Nanobody design against a TipAS antibiotic-recognition domain

The target was a TipAS antibiotic-recognition domain-containing protein from Phytohabitans houttuyneae, possibly just one domain of it. Its site combined helical surface, adjoining loops and a short stretch of strand.

Target sequence: MLEVDEWWAGLTEAERELALRHRDDDPLHAEVVRQLYTPGAMWGEPARNGRGVDRWHWAPEVRDFLAGGCE

Starting binder, a 122-residue nanobody: QVQLQESGGGSVQPGGSLTLSCAASGYTDNILVMGWFRQAPGKENEGVAAIYSRGGYPTYADSVKGRFTISRDNAKDTVYLRMNSLKPEDTAIYYCASLAYDEDADLFRYYWGQGTQVTVSS

This is the structural model for those sequences.
């Protein structure tokens, strides 16, 4: 299970800025996924054609943290 | 995009060891995770182990924890699966797999190696 505080503490300043800039995105931009993916921080839906992963989302606890608790 | 080349499969007796390798080439900066799946005859495909690009975090199926170790050599874009204490139920075709961003399709796509046979029998 992801510890959101530990995840946040492990990010660089640039990574934190990227996360905050995109905190309200749904689905997430591929750039965000590629740069910030950590197991449990975000998840992706199987593509409708079955050939990949599309439509990425922040995990709920991460979205809540980014919305109001990141310090 | 991403190509995966496996090696290291073979036959061993129970209790033996093997190390599988998977070399990634192409747009390897787009790789999110690399790992191993296996398929035994008459069974469904099973995830075995994976290692994530960010942080190098390994994950394992419960059936292989303590016996298998996944590692990554970032300088060579190669992932290794060290398999110790092999059992007959580990017999399967092992596939290297990667989830990576496909810039042409604008989505994350699965890429698979050709598979390498591991056989554990007396």
């Amino acid at each position: 299970m992801l510890e959101v505080d530990e995840w946040w503490a492990g990010l660089t300043e640039a990574e934190r800025e990227l996360a905050l800039r995109h905190r309200d995105d749904d689905p997430l931009h591929a750039e965000v996924v590629r740069q910030l993916y950590t197991p449990g921080a975000m998840w992706g839906e199987p593509a409708r054609n079955g050939r990949g992963v599309d439509r990425w989302h922040w995990a709920p606890e991460v979205r809540d943290f980014l919305a109001g608790g990141c310090e | 995009q991403v190509q995966l080349q496996e090696s290291g499969g073979g036959s061993v007796q129970p209790g033996g060891s093997l190390t599988l390798s998977c070399a990634a080439s192409g747009y390897t900066d787009n790789i999110l995770v690399m790992g191993w799946f296996r398929q035994a005859p008459g069974k469904e495909n099973e995830g075995v182990a994976a290692i994530y690009s960010r942080g190098g975090y390994p994950t394992y199926a419960d059936s292989v924890k303590g016996r298998f170790t996944i590692s990554r050599d970032n300088a060579k874009d190669t992932v290794y699966l060290r398999m110790n204490s092999l059992k007959p139920e580990d017999t399967a075709i092992y596939y290297c797999a990667s989830l990576a961003y496909d810039e042409d399709a604008d989505l994350f796509r699965y890429y698979w190696g050709q598979g390498t046979q591991v056989t554990v029998s007396s």

Numbering ran sequentially along each chain, not by an antibody scheme. All structures and outcomes here were computed, and none was confirmed by experiment. Each step made swaps in the binder and was compared with the baseline, the best design up to then.

Step 1 was Y110Q, at a CDR3 tyrosine that lay against target G52 and V53. In a word, the prediction was worse. The variant could not be placed on the target with confidence. Glutamine probably made a poor substitute for a flat ring resting on the strand.

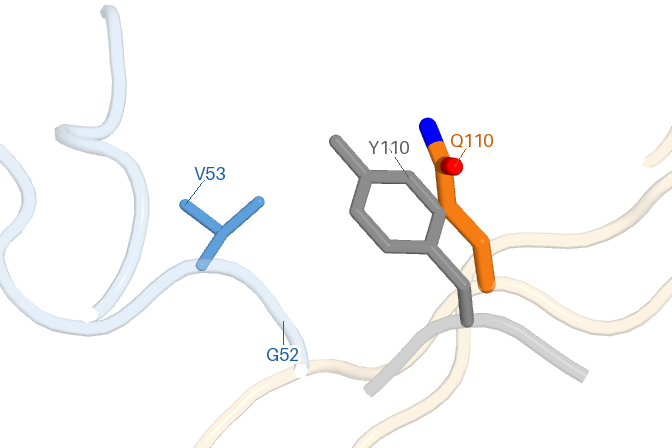
Y110Q beside target G52 and V53, with the old side chain gray, the new one orange and target residues blue. In every panel, a dashed line is a polar contact in that particular model; the text goes by what most predictions agree on, which may be fewer bonds.

Step 2, R109L, replaced a CDR3 arginine that hydrogen-bonded to the backbone of target R51. The target was predicted to find this binder a tighter partner, and it became the baseline. L109 rested against R51, while binder Y110 gained both packing and a backbone-to-backbone hydrogen bond with that residue. Removing a positive charge beside the target's arginine may have let the loop settle closer.

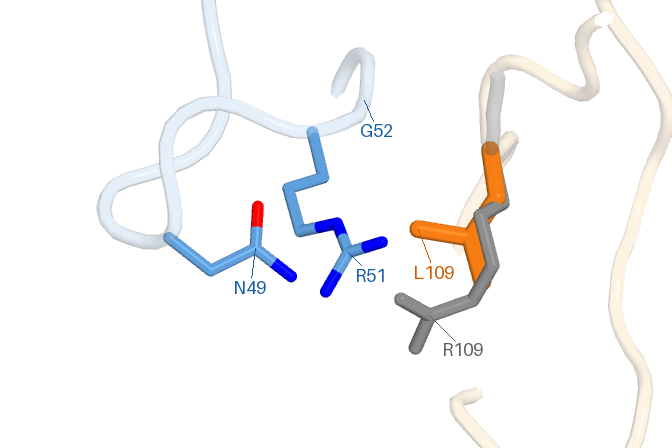
R109L with target N49, R51 and G52.

Step 3 tried Y110E on the tyrosine that now covered target R51, G52 and V53 and paired with the R51 backbone. The binder was predicted to bind less readily. E110 formed a salt bridge with R51 but lost the packing and the backbone bond, so an exposed charge pair apparently could not replace the ring.

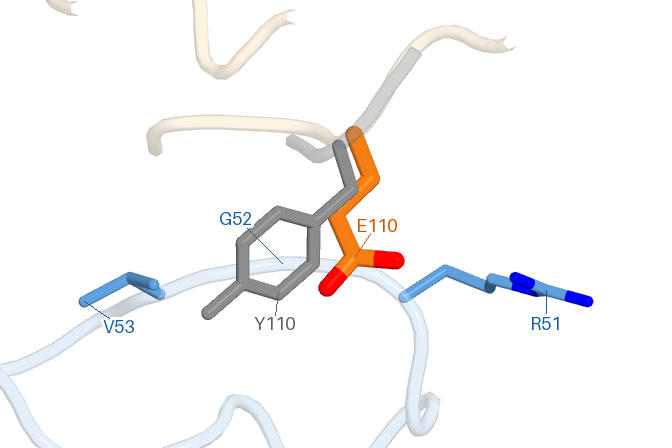
Y110E with target R51, G52 and V53.

Step 4 combined Y52F and Y57G in CDR2. Binder Y52 had sat against target Y37 and P39, and Y57 against P39. The computed verdict was better, and both swaps entered the baseline. F52 kept the same partners, suggesting that the hydroxyl was dispensable on this ring-rich patch, while G57 had no lasting contact. The contacts did not explain the gain, and neither swap was tested alone.

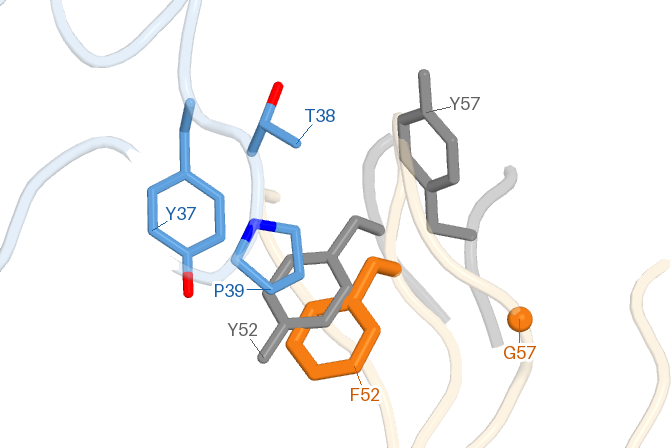
Y52F and Y57G with target Y37, T38 and P39.

Step 5 paired D29A in CDR1 with L99V in CDR3. Binder D29 had only grazed target R34, whereas L99 leaned on target V53 and W56. The result was a looser predicted partner. A29 made no consistent contact and V99 hardly reached V53, though binder Y110 gained a hydrogen bond to the target G52 backbone. Valine may have been too short for this hydrophobic patch, but D29A could also have contributed.

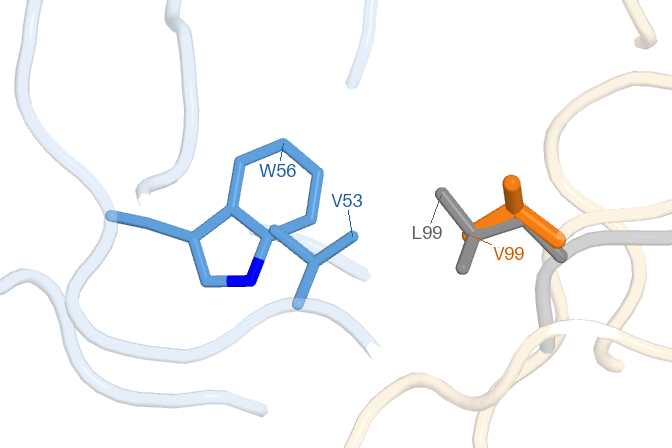
L99V with target V53 and W56.

Step 6 was A105E, at a CDR3 alanine with no regular target contact. The binder was expected to bind about as before, and the baseline stood. E105 also stayed clear of the target, probably explaining why the charge mattered little. A new hydrogen bond from binder N30 to target R34 brought no evident benefit.

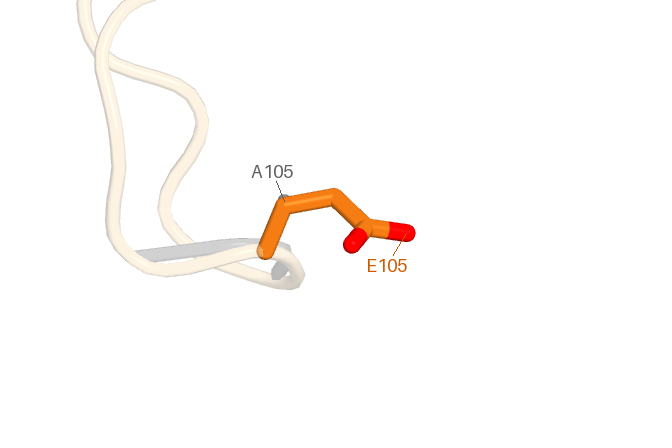
A105E, with no target residue close enough to draw.

Step 7, N30G, removed a CDR1 side chain that only brushed target R34. The prediction came out neutral, and the swap was not kept. G30 remained at the fringe of R34, and binder L107 picked up contact with target D54. The asparagine seemed to contribute little.

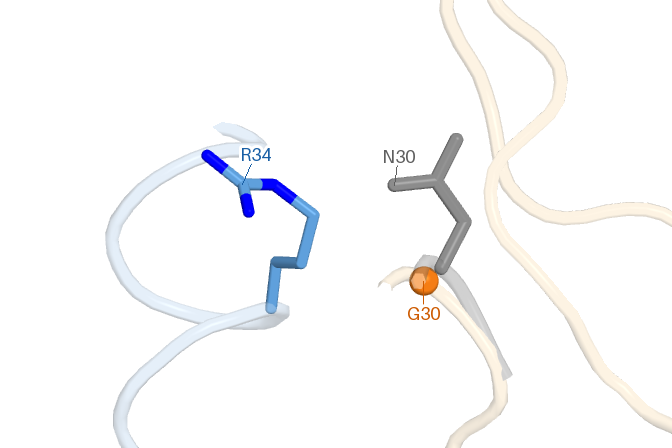
N30G with target R34.

Step 8, L109R, put arginine back in place of the leucine resting on target R51. The model made this a looser partner for the target. R109 brought its positive charge close to that of R51, supporting the idea from step 2 that repulsion was costly here.

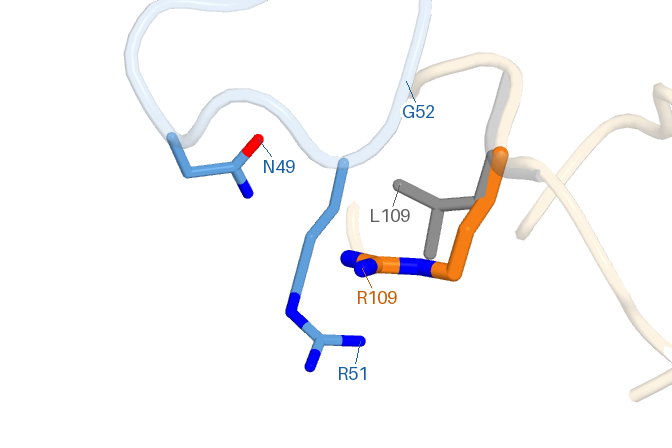
L109R with target N49, R51 and G52.

Step 9 made L109K and Y110D together. Both old residues lay against target R51, with Y110 also bonding to its backbone and covering G52 and V53. The binder was predicted to bind far less readily. K109 merely skimmed R51 and G52, and D110 had no stable contact. Restoring a positive charge and removing the ring probably both hurt, though their shares could not be separated.

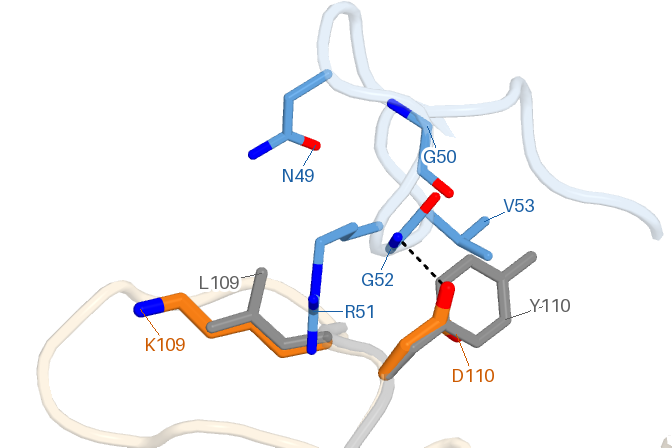
L109K and Y110D with target N49, G50, R51, G52 and V53.

Step 10 was R54A with G55S in CDR2. Binder R54 had a salt bridge to target E15, a hydrogen bond to the Q35 backbone and packing against L36 and Y37; G55 lightly touched target T38 and P39. The predicted outcome was far worse. A54 retained only L36, and S55 hydrogen-bonded to E15. That neutral bond likely could not make up for arginine's charge and reach, although G55S may have carried its own cost.

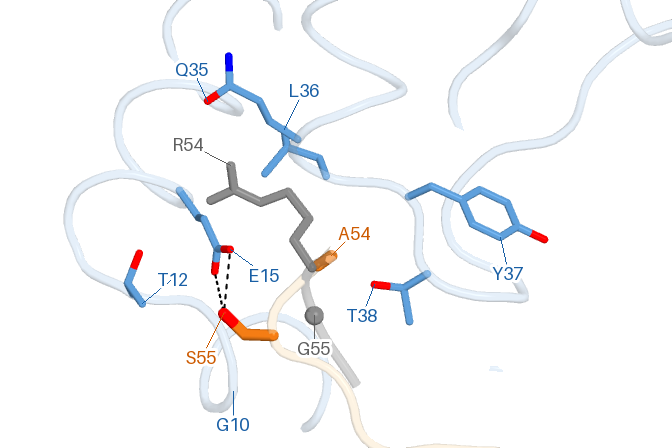
R54A and G55S, the old binder laid onto the new pose, with target G10, T12, E15, Q35, L36, Y37 and T38.

Step 11 tried R54G and G55V, again replacing the arginine paired with target E15 and the glycine near target T38 and P39. The target was expected to find this a looser partner. G54 only grazed target R34, Q35 and Y37, while V55 met L11 and made backbone hydrogen bonds with Y37 and T38. Binder D29, L32 and S53 also gained contacts with R34. The smaller loss than in step 10 suggested partial compensation, but both variants lacked the salt bridge.

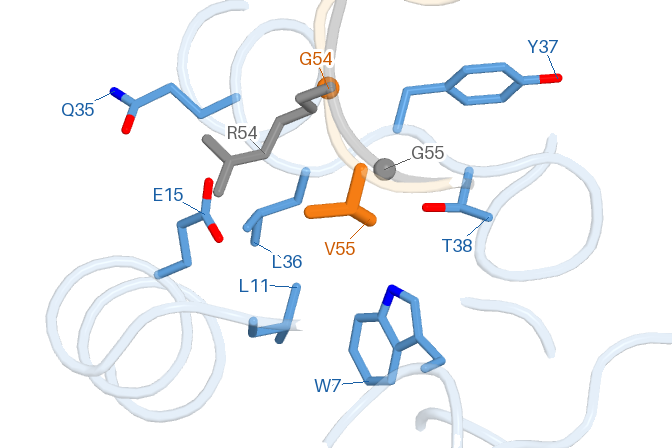
R54G and G55V, the old binder laid onto the new pose, with target W7, L11, E15, Q35, L36, Y37 and T38.

Step 12 combined L109Y and Y110A, changing the leucine on target R51 and the tyrosine spanning R51 to V53. Predicted binding fell sharply. No reliable pose emerged, so the new contacts could not be read. A ring one position earlier apparently did not stand in for Y110, and may itself have fitted poorly.

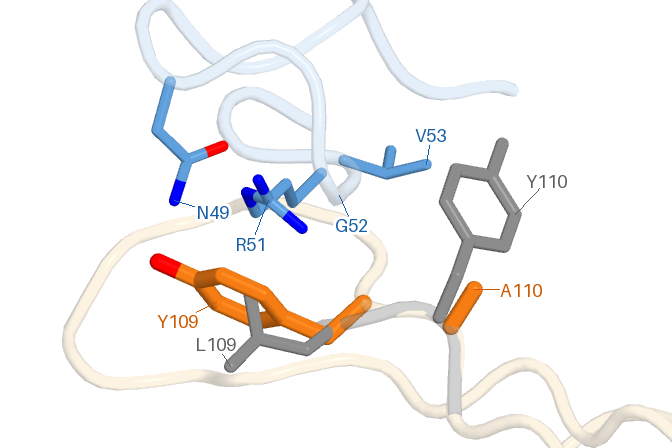
L109Y and Y110A, the variant laid onto the earlier design's pose, with target N49, R51, G52 and V53.

Step 13 made F52I and F108T. Binder F52 lay on target Y37 and P39, while F108 in CDR3 nestled among target A30, V33, R34 and W56 and paired backbones with V53. The computed verdict was far worse. Again the binder had no dependable placement. Threonine seemed too small and polar to bridge helix and strand as F108 had, but losing the F52 ring could also have mattered.

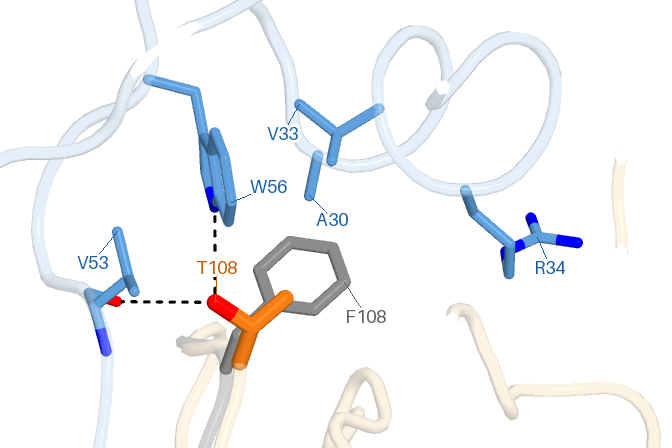
F108T with target A30, V33, R34, V53 and W56.

Step 14 was Y110L alone, at the ring covering target R51, G52 and V53. This gave a much looser predicted partner. L110 kept the backbone hydrogen bond to R51 but none of the packing. Hydrophobicity alone therefore seemed insufficient, and the strand probably needed tyrosine's broad, flat face.

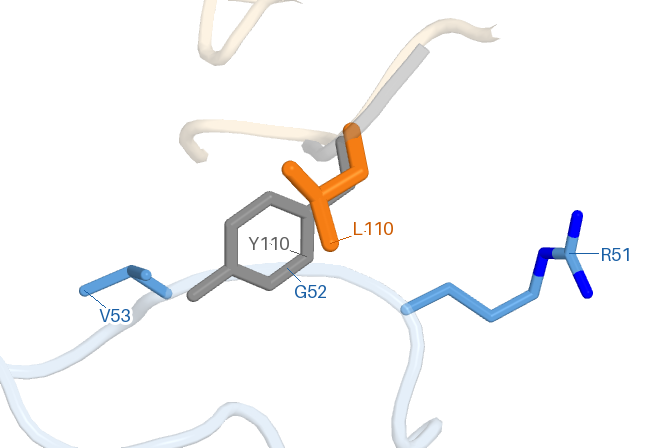
Y110L with target R51, G52 and V53.

Step 15 joined N30G with Y101L. Binder N30 sat at the edge of target R34, and Y101 in CDR3 rested on target A30. The binder was predicted to bind more readily, and both swaps were carried forward. G30 still only brushed R34, but L101 now lay against it, and binder Y27 added packing and a hydrogen bond there. Since N30G alone had been neutral, the gain likely came from Y101L or from the combination. Leucine may have suited the nonpolar stem of R34 while leaving room for Y27.

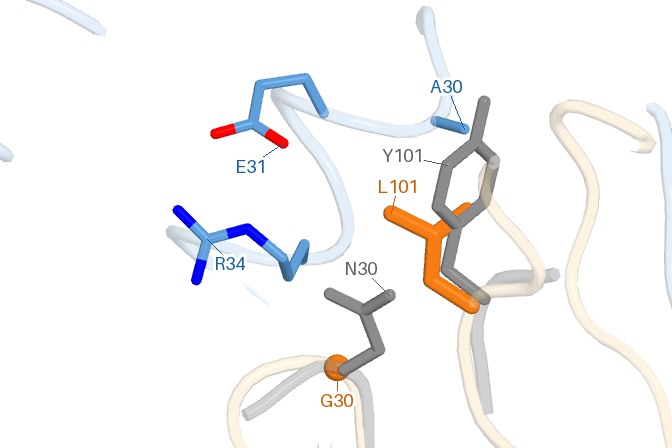
N30G and Y101L with target A30, E31 and R34.

Step 16 paired L101G with Y110V. Binder L101 lay against target R34, and Y110 covered target R51 and G52 while bonding to the R51 backbone. In short, the prediction was far worse. G101 lost contact and V110 kept only the backbone bond. Added packing by binder L32 on target V33, and by binder R54 on target L36 and Y37, apparently could not offset the surface lost at the swapped positions.

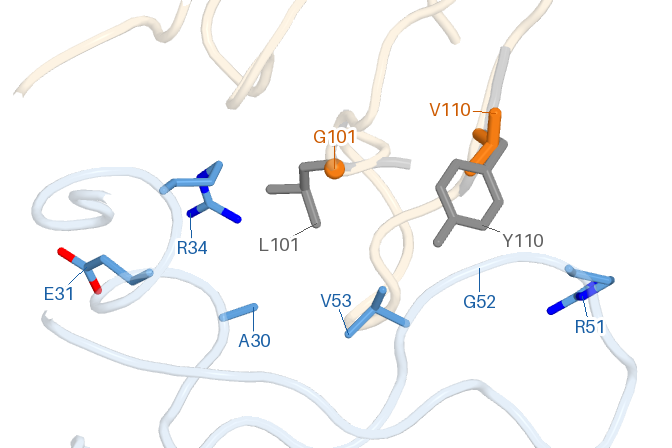
L101G and Y110V with target A30, E31, R34, R51, G52 and V53.

Step 17 was G30E, at the glycine just touching target R34. The target was predicted to find this binder a looser partner. E30 formed a salt bridge with R34 and binder R54 gained contact with target Y37, but binder Y27 lost both its packing and its hydrogen bond to R34. The glutamate probably competed with a more useful partner for that arginine.

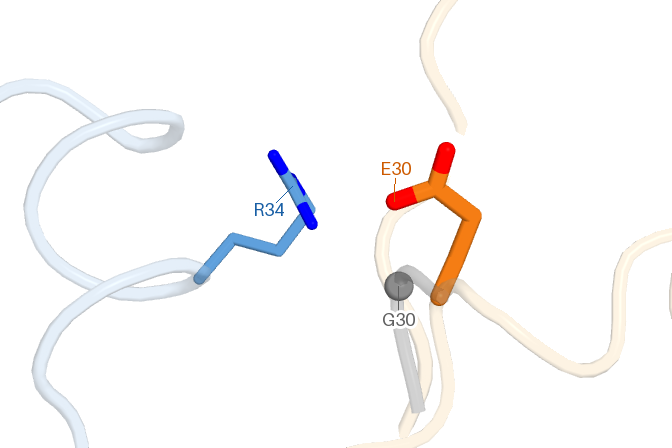
G30E with target R34.

The best design was the baseline from step 15, carrying N30G, Y52F, Y57G, Y101L and R109L. It was predicted to bind far better than the start, with a confidently modelled interface.

Final sequence: QVQLQESGGGSVQPGGSLTLSCAASGYTDGILVMGWFRQAPGKENEGVAAIFSRGGGPTYADSVKGRFTISRDNAKDTVYLRMNSLKPEDTAIYYCASLALDEDADLFLYYWGQGTQVTVSS

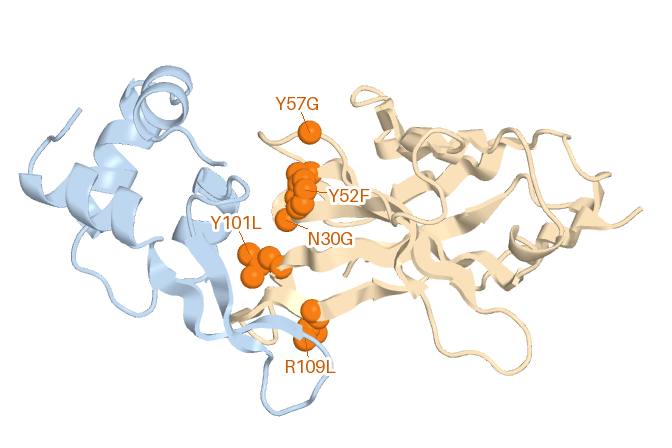
The whole final complex, with the target pale blue, the binder pale orange and side chains that differ from the start as orange spheres.

The predictions favored a binder that covered this target's strand and helix with rings and leucines. The clearest preference was for binder Y110, lying over target R51 and G52 and paired with the R51 backbone, next to an uncharged, nonpolar L109. Binder F108 and L99 met the hydrophobic surface around target W56, L32 touched W56 and Y37, and F52 covered Y37 and P39. Binder R54 supplied a long, positive side chain for target E15, while Y27 and L101 engaged target R34, with a small residue at binder position 30. Support for keeping F52, R54, L99 and F108 came from paired swaps and was less certain, and Y27 and L32 were never varied.

The predictions argued against a positive charge at binder position 109, a non-aromatic residue at 110, and probably shorter side chains at 54, 99 and 108. They also disfavored acids facing target R34 or R51 where the new salt bridge came at the cost of a tyrosine's packing.